A minibinder for a DUF4440 protein from Caenorhabditis elegans

A tyrosine on a strand of the target, with a helix close by, is the landmark of the site we are looking at. The target is a DUF4440 domain-containing protein from Caenorhabditis elegans, possibly just one domain of it, and the binder has 66 residues.

Here is the target: MLVLRLFNTQKARLSQLPKASNEIVKDFISKLANAAGSRDKLSDCFTHDFQFFGCGYTVNKAPFVEKHLATPNPEPLIPKCSSFNGNDSKISFTASHQDGPRENIVDLVISREEKDSPWRLQSGKITNCP

And here is the starting binder: QTKIYILPLFPGFSVYAKKRGDYTYFYFDDGSQITFKNDASLDFFLFFLIQILRSYERERKKKKKQ

The two are predicted to dock like this:
């Protein structure tokens, strides 16, 4: 009885701790994957000023969202590392993404406007361009 | 040196192209933007262009149904 109460108390305390950046990133990647096939849900995963810096190109939100919608069975983002950017409203993370024969290493930033706001992708940059 | 081009793609839908240095910047009437390095492969540019044009056609058809 006492050990079970201590375990339950510890479990409750752990569930009240702020999420680590890697758990927020994991949840965001899942949300992004679950938004596939819905333009409205997918669009809500990006900030209005989103930019993606590819190899020899840059696009903003609209064409990037349309590319995702047009990509059947997309390869997953595999997160590597993450950290908060000086406050709890931005997280930078690195992920790998297989694009045909090329493995892209991508630096991504998610942000939220307020503590209870949803996280949205603000930028992405491929860092291993030839 | 900066060169500017305006390309009417469809009635009421144009692209504004600005060439500056090694890059060309495309601004579409729907707010889409593509920046392209002039010596890069055209495959990504063409892919994004096709998606922008498909999005325009989809919105045009919605307006015709109203």
């Amino acid at each position: 009885m006492l050990v079970l109460r201590l375990f339950n108390t510890q479990k409750a305390r752990l569930s009240q701790l702020p999420k680590a950046s890697n758990e927020i990133v994991k949840d965001f990647i899942s949300k992004l994957a679950n938004a596939a096939g819905s333009r409205d849900k997918l669009s809500d995963c990006f900030t209005h000023d989103f930019q993606f810096f590819g190899c020899g190109y840059t696009v903003n939100k609209a064409p990037f969202v349309e590319k995702h919608l047009a990509t059947p069975n997309p390869e997953p983002l595999i997160p590597k590392c993450s950290s908060f950017n000086g406050n709890d409203s931005k997280i930078s993370f690195t992920a790998s993404h297989q694009d045909g024969p090329r493995e892209n290493i991508v630096d991504l930033v998610i942000s939220r406007e307020e503590k209870d706001s949803p996280w949205r992708l603000q930028s992405g940059k491929i860092t291993n361009c030839p | 040196q900066t060169k500017i081009y305006i390309l009417p793609l469809f009635p009421g839908f144009s692209v504004y192209a600005k060439k500056r240095g090694d890059y060309t910047y495309f601004y579409f009437d729907d707010g889409s933007q593509i920046t392209f390095k002039n010596d890069a492969s055209l495959d990504f540019f063409l892919f994004f262009l096709i998606q922008i044009l498909r999005s325009y056609e989809r919105e045009r058809k919605k307006k015709k149904k109203q």

Every structure and outcome that follows is a computed prediction, and none comes from an assay.

That tyrosine is the target's Tyr57. The binder's fourth strand runs alongside it, making backbone hydrogen bonds to the target's Gly56, Thr58 and Asn60. The binder's helix covers Tyr57 and Val59, continues over Pro63, Glu66 and Lys67 of the target helix, and reaches Arg39. We compare each candidate with the best design so far, which we call the template.

1. We begin with T35I, which is favored by the calculation. Binder position 35 lies in the pairing strand, and isoleucine, like threonine before it, bonds to the backbone of the target's Thr58 and rests against that residue. Both side chains are beta-branched and suit a strand, so the gain may come from offering Thr58 more nonpolar surface. This candidate becomes the template.

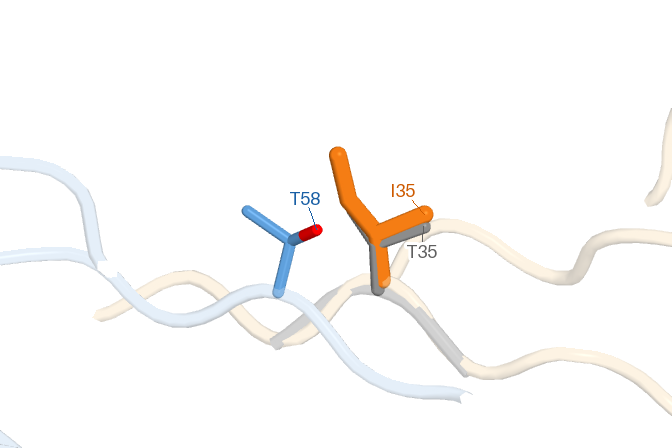
T35I beside the target's Thr58, with the old side chain in gray, the new one in orange and the target in blue. Dashes in these pictures mark polar contacts in a single prediction; only those that persist from model to model count as bonds in the text.

2. K37Y is expected to be a much weaker binder. In the template, Lys37 holds one end of the strand pairing, lying against the target's Gly56 and bonding to its backbone. With tyrosine there, the complex cannot be modelled reliably. Perhaps the ring fits poorly where a flexible chain did, or the positive charge matters. Lys37 stays.

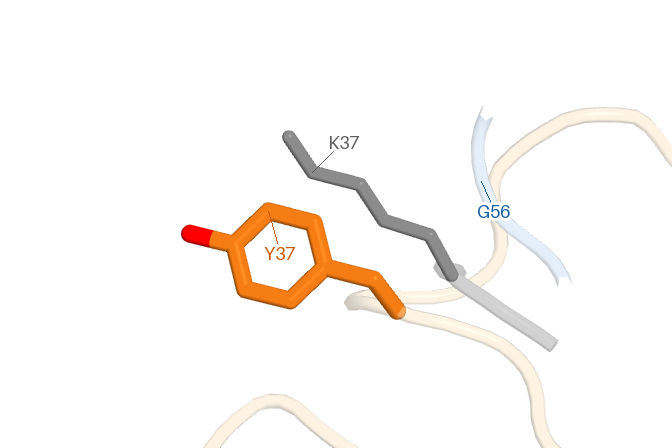
K37Y near the target's Gly56.

3. The pair I34L+I35V is disfavored. The template's Ile34 touches the target's Val59, and Ile35 pairs with Thr58, but the candidate has no dependable placement. Leucine gives up beta-branching and valine gives up a carbon, so either could loosen the strand's fit. We keep both isoleucines.

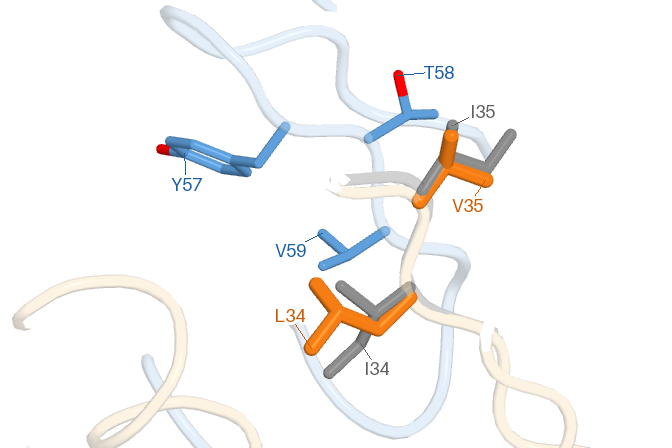
I34L+I35V with the target's Tyr57, Thr58 and Val59.

4. With Q33A+F36R+Q51L, we expect a much stronger binder. Ala33 retains the hydrogen bonds and close contact that glutamine had with the target's Asn60, so those do not need the long side chain. Arg36 only grazes the target's Gly56, as phenylalanine did. On the binder helix, Gln51 lay against the target's Glu66, and Leu51 reaches Lys67 as well. Leucine plausibly nestles against the hydrocarbon stems of these charged residues, though we cannot divide the credit among the swaps. All three enter the template.

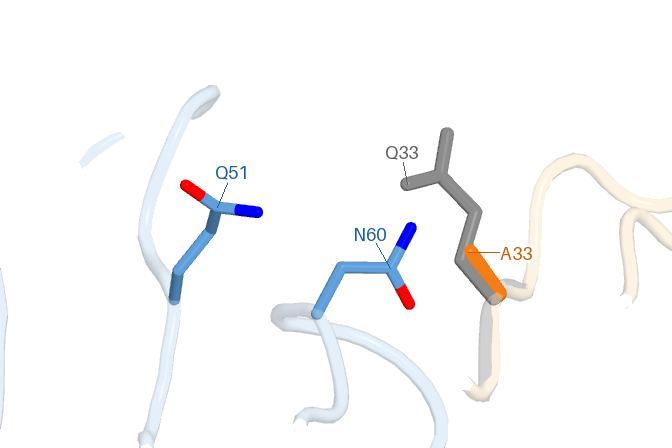
Q33A with the target's Gln51 and Asn60.

5. The calculation strongly disfavors K37Q. Lysine's backbone bond and contact with the target's Gly56 give way to an uncertain model. Glutamine is flexible and unbranched near the backbone, so ring bulk cannot be the common explanation at this position. Both replacements remove the charge and the long hydrocarbon stem, although the contacts show no salt bridge that would explain the loss. The template stands.

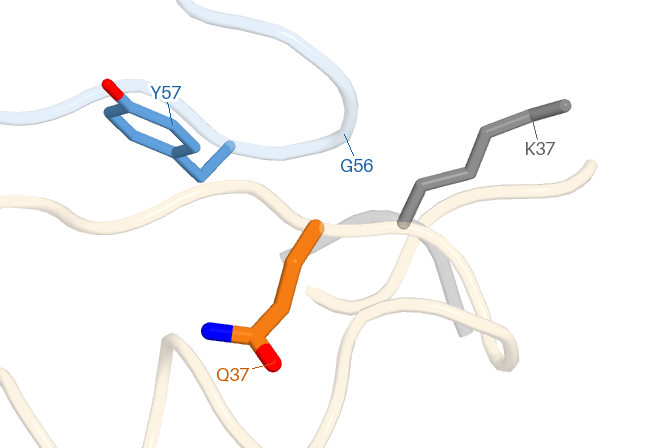
K37Q laid onto the earlier design's pose, with the target's Gly56 and Tyr57.

6. S32Y gives a candidate expected to bind far more weakly. The binder's Ser32 sits against the target's Pro63, whereas tyrosine spreads over Ala62, Pro63 and Glu66. Meanwhile the binder's Ile52 loses Pro63, and its Arg58 no longer leans on the target's Arg39. The ring seems to wedge the binder helix away, gaining local contact at the expense of the wider fit. We keep serine.

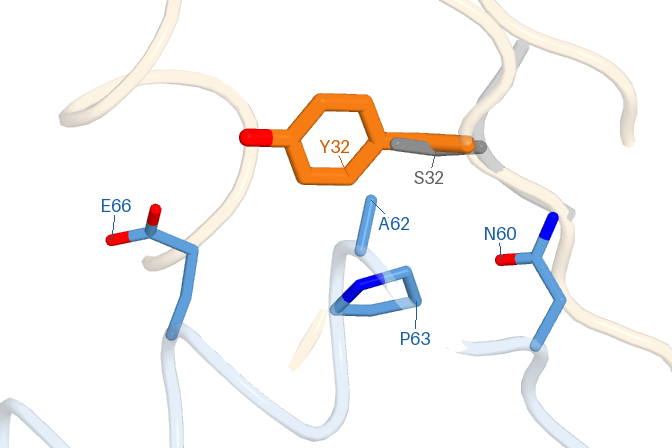
S32Y with the target's Asn60, Ala62, Pro63 and Glu66.

7. F47E+R58W leaves predicted binding about the same. The binder's Phe47 lay along the target's Lys67, and glutamate forms a salt bridge with it instead. Trp58 keeps contact with the target's Arg39 without placing like charges together, and the binder's Ser55 gains a hydrogen bond to Glu66. These attractive features bring no net gain, perhaps because they only repay what phenylalanine and arginine supplied. Neither swap is carried forward.

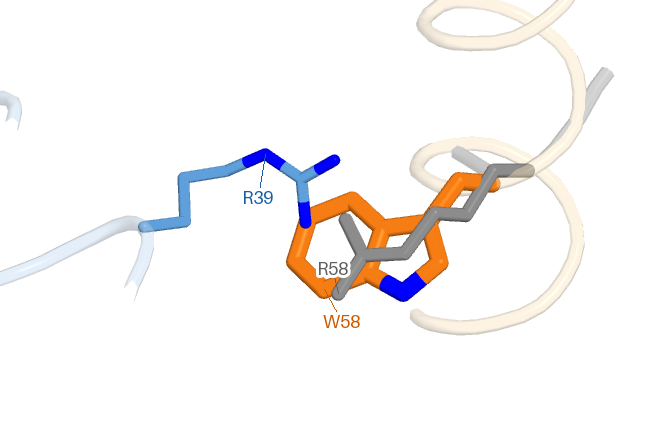
R58W beside the target's Arg39.

8. For I35N+I52V, the expectation is a weaker binder. Asn35 preserves the backbone bond and contact with the target's Thr58, but it is polar and less suited to a strand. In the binder helix, Ile52 sat firmly against the target's Pro63, which the shorter valine scarcely reaches. Either swap could cost nonpolar contact, and the template is unchanged.

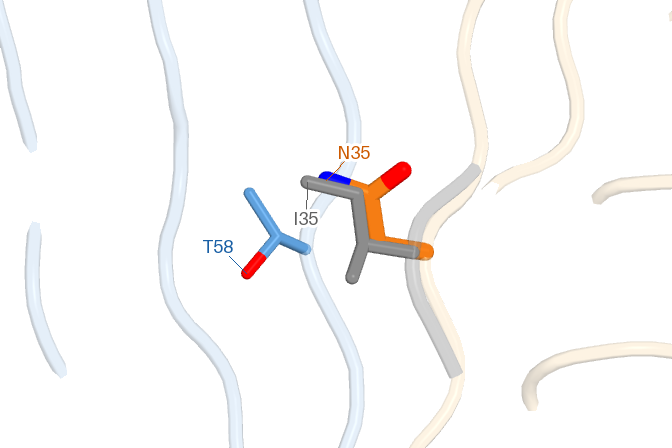
I35N beside the target's Thr58.

9. A33Q+F44M is heavily disfavored by the calculation. In the template, Ala33 pairs with the target's Asn60 and Phe44 lies against Tyr57; the candidate yields no trustworthy arrangement. Restoring glutamine may undo part of the gain in candidate 4, or methionine may sit poorly against the ring. Earlier designs paired with the target while carrying Gln33, so it does not forbid pairing in itself. We take neither swap.

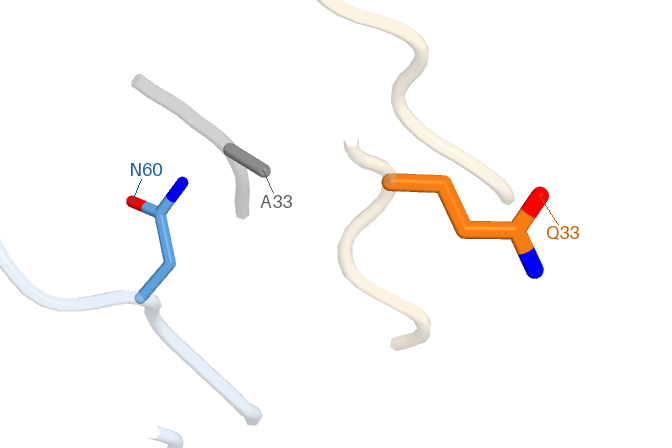
A33Q laid onto the earlier design's pose, with the target's Asn60.

10. S32L+A40V+R58M is expected to be a far weaker binder. The template's Ser32, loop residue Ala40 and Arg58 touch the target's Pro63, Gly56 and Arg39, respectively. After the swaps, the binder's position is too uncertain to read contacts. Crowding at 32 would echo the tyrosine result, but the bulkier valine or the lost arginine could also be responsible. All three are dropped.

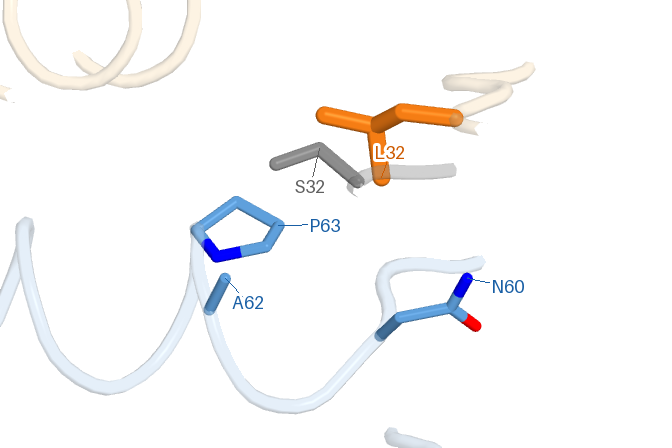
S32L with the target's Asn60, Ala62 and Pro63.

11. The single swap L51D is strongly disfavored. The binder's Leu51 lies across the target's Glu66 and Lys67, and with aspartate no convincing complex emerges. Aspartate is short, is poor in helices and would put a negative charge near Glu66. This suggests that the position benefits from nonpolar reach, even though its partners are charged. Leucine remains.

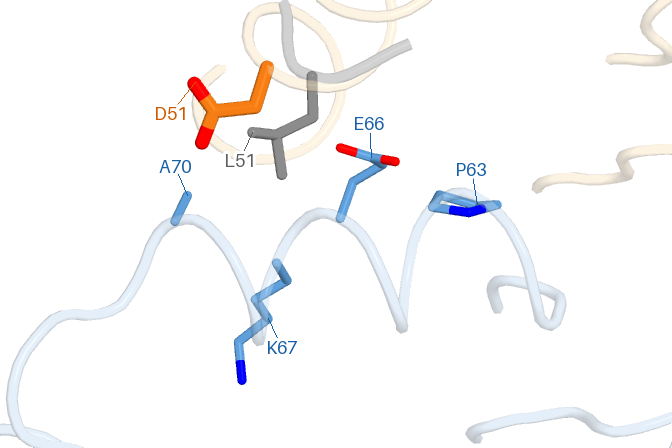
L51D laid onto the earlier design's pose, with the target's Pro63, Glu66, Lys67 and Ala70.

12. F10A+F44E is expected to be a stronger binder. Position 10, in the binder's first strand, has no consistent target contact before or after. Glu44 rests against the target's Tyr57 just as phenylalanine did, so that contact does not require an aromatic ring. The contacts do not explain the gain, and we cannot assign it to either swap. Both join the template.

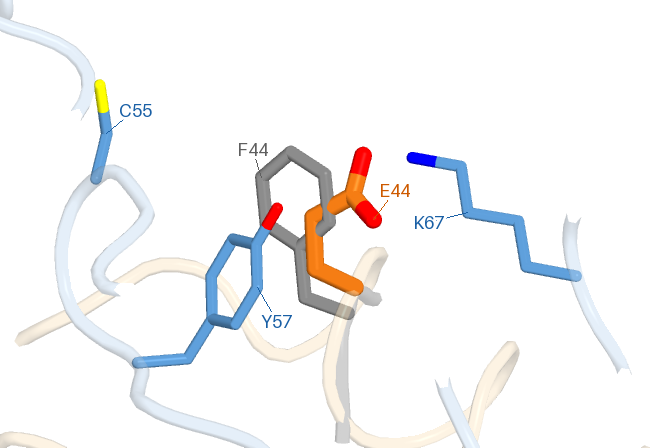
F44E with the target's Cys55, Tyr57 and Lys67.

13. The calculation disfavors S32A+S41P+E57I. Ala32 still touches the target's Pro63, though it lacks serine's hydroxyl. Binder positions 41, in a loop, and 57, in the helix, make no lasting target contact in either form. The contacts leave this loss unexplained, and we stay with the template.

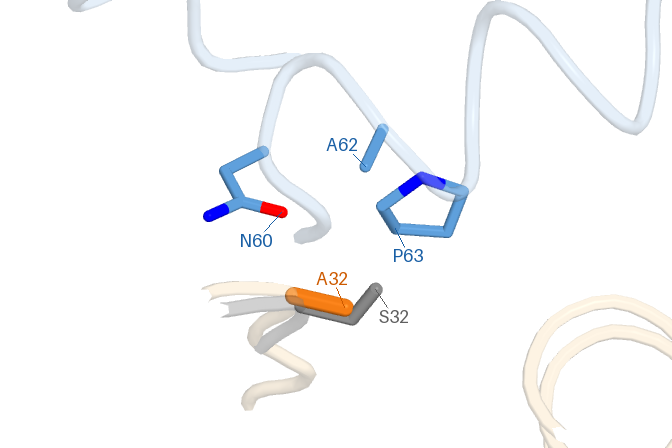
S32A with the target's Asn60, Ala62 and Pro63.

14. With R58Y, we expect a weaker binder. The binder's Arg58 lies against the target's Arg39, despite their like charges, and forms a salt bridge with Glu66. Tyrosine keeps the Arg39 contact and removes the repulsion, but loses the bridge, which appears to be worth more. Tryptophan also lacks the charge, but in candidate 7 the accompanying swap or the new hydrogen bond may have compensated. Arg58 is retained.

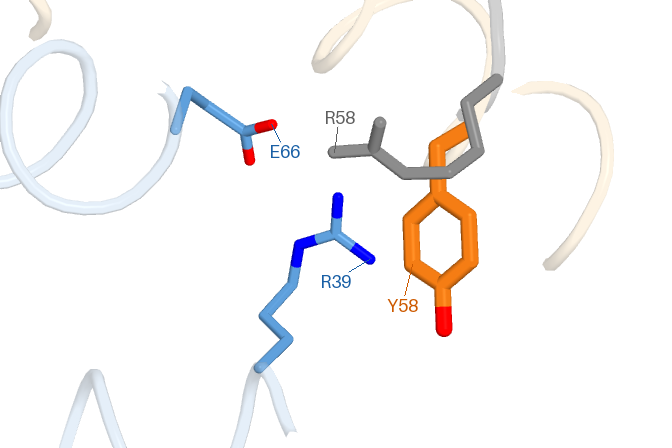
R58Y with the target's Arg39 and Glu66.

15. S32A+I52L is disfavored by the calculation. Where the binder's Ser32 sat against the target's Pro63, alanine only brushes Asn60, Ala62 and Pro63. Leu52 keeps isoleucine's contact with Pro63. The binder's Ser55 gains a hydrogen bond to Glu66, while its Arg58 slips off the target's Arg39, suggesting a small shift of the helix. S32A also appears in candidate 13, which makes it a suspect, though it is never tested alone. The template stands.

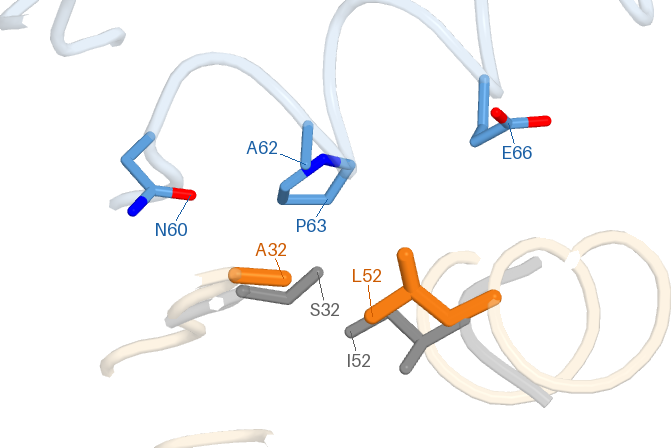
S32A+I52L with the target's Asn60, Ala62, Pro63 and Glu66.

16. S41P alone is essentially neutral in the calculation. Neither serine nor proline at this binder loop position maintains contact with the target. The loop seems to tolerate proline, which points toward S32A or E57I as the source of the loss in candidate 13. We keep Ser41.

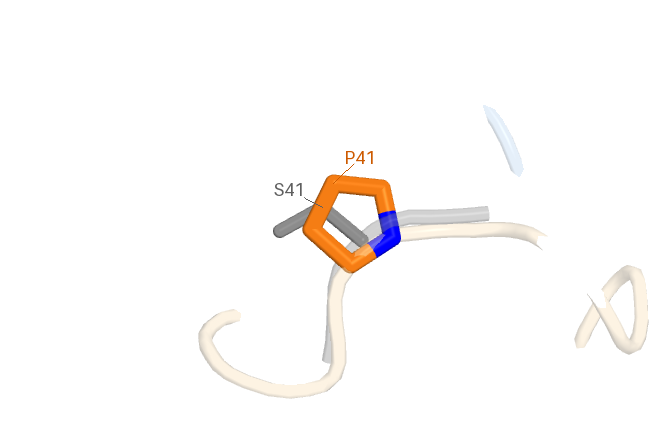
S41P, with no target residue close enough to be drawn.

The best design overall is candidate 12, which carries F10A+Q33A+T35I+F36R+F44E+Q51L. It is expected to be a much stronger binder than the start, and its interface is modelled with confidence.

Its sequence is: QTKIYILPLAPGFSVYAKKRGDYTYFYFDDGSAIIRKNDASLDEFLFFLILILRSYERERKKKKKQ

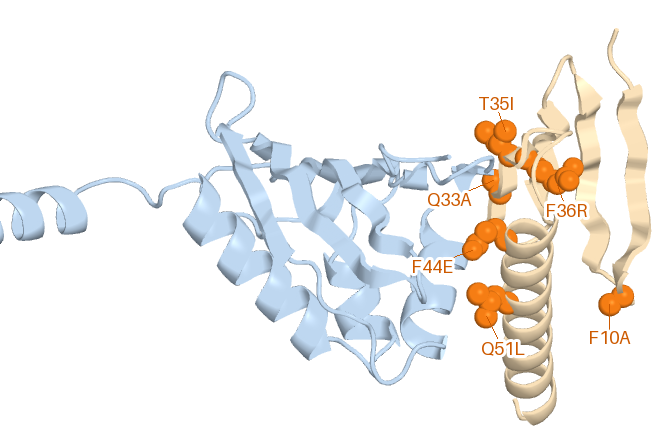
The whole final complex, with the target in pale blue, the binder in pale orange and the side chains that differ from the start as orange spheres.

So what does this target want? The predictions favor a binder strand paired with its Gly56, Thr58 and Asn60. Along that strand, they favor isoleucine at 35 and lysine at 37, with serine at 32 beside the target's Pro63. Alanine suffices at 33, and isoleucine at 34 covers the target's Val59.

On the binder helix, the predictions favor leucine at 51 across the target's Glu66 and Lys67, and arginine at 58 bridging to Glu66. Ile52 against Pro63 belongs to the favored design, though its replacements come only with other swaps. Phe48 spans the target's Tyr57, Val59, Pro63 and Lys67 and looks central, but is never varied. Position 44 can meet Tyr57 with glutamate.

The clearest things to avoid, according to the predictions, are a bulky ring at binder position 32, tyrosine or glutamine in place of Lys37, and aspartate at 51. Trading Arg58 for tyrosine is also disfavored, apparently because the salt bridge to the target's Glu66 outweighs the like charge next door.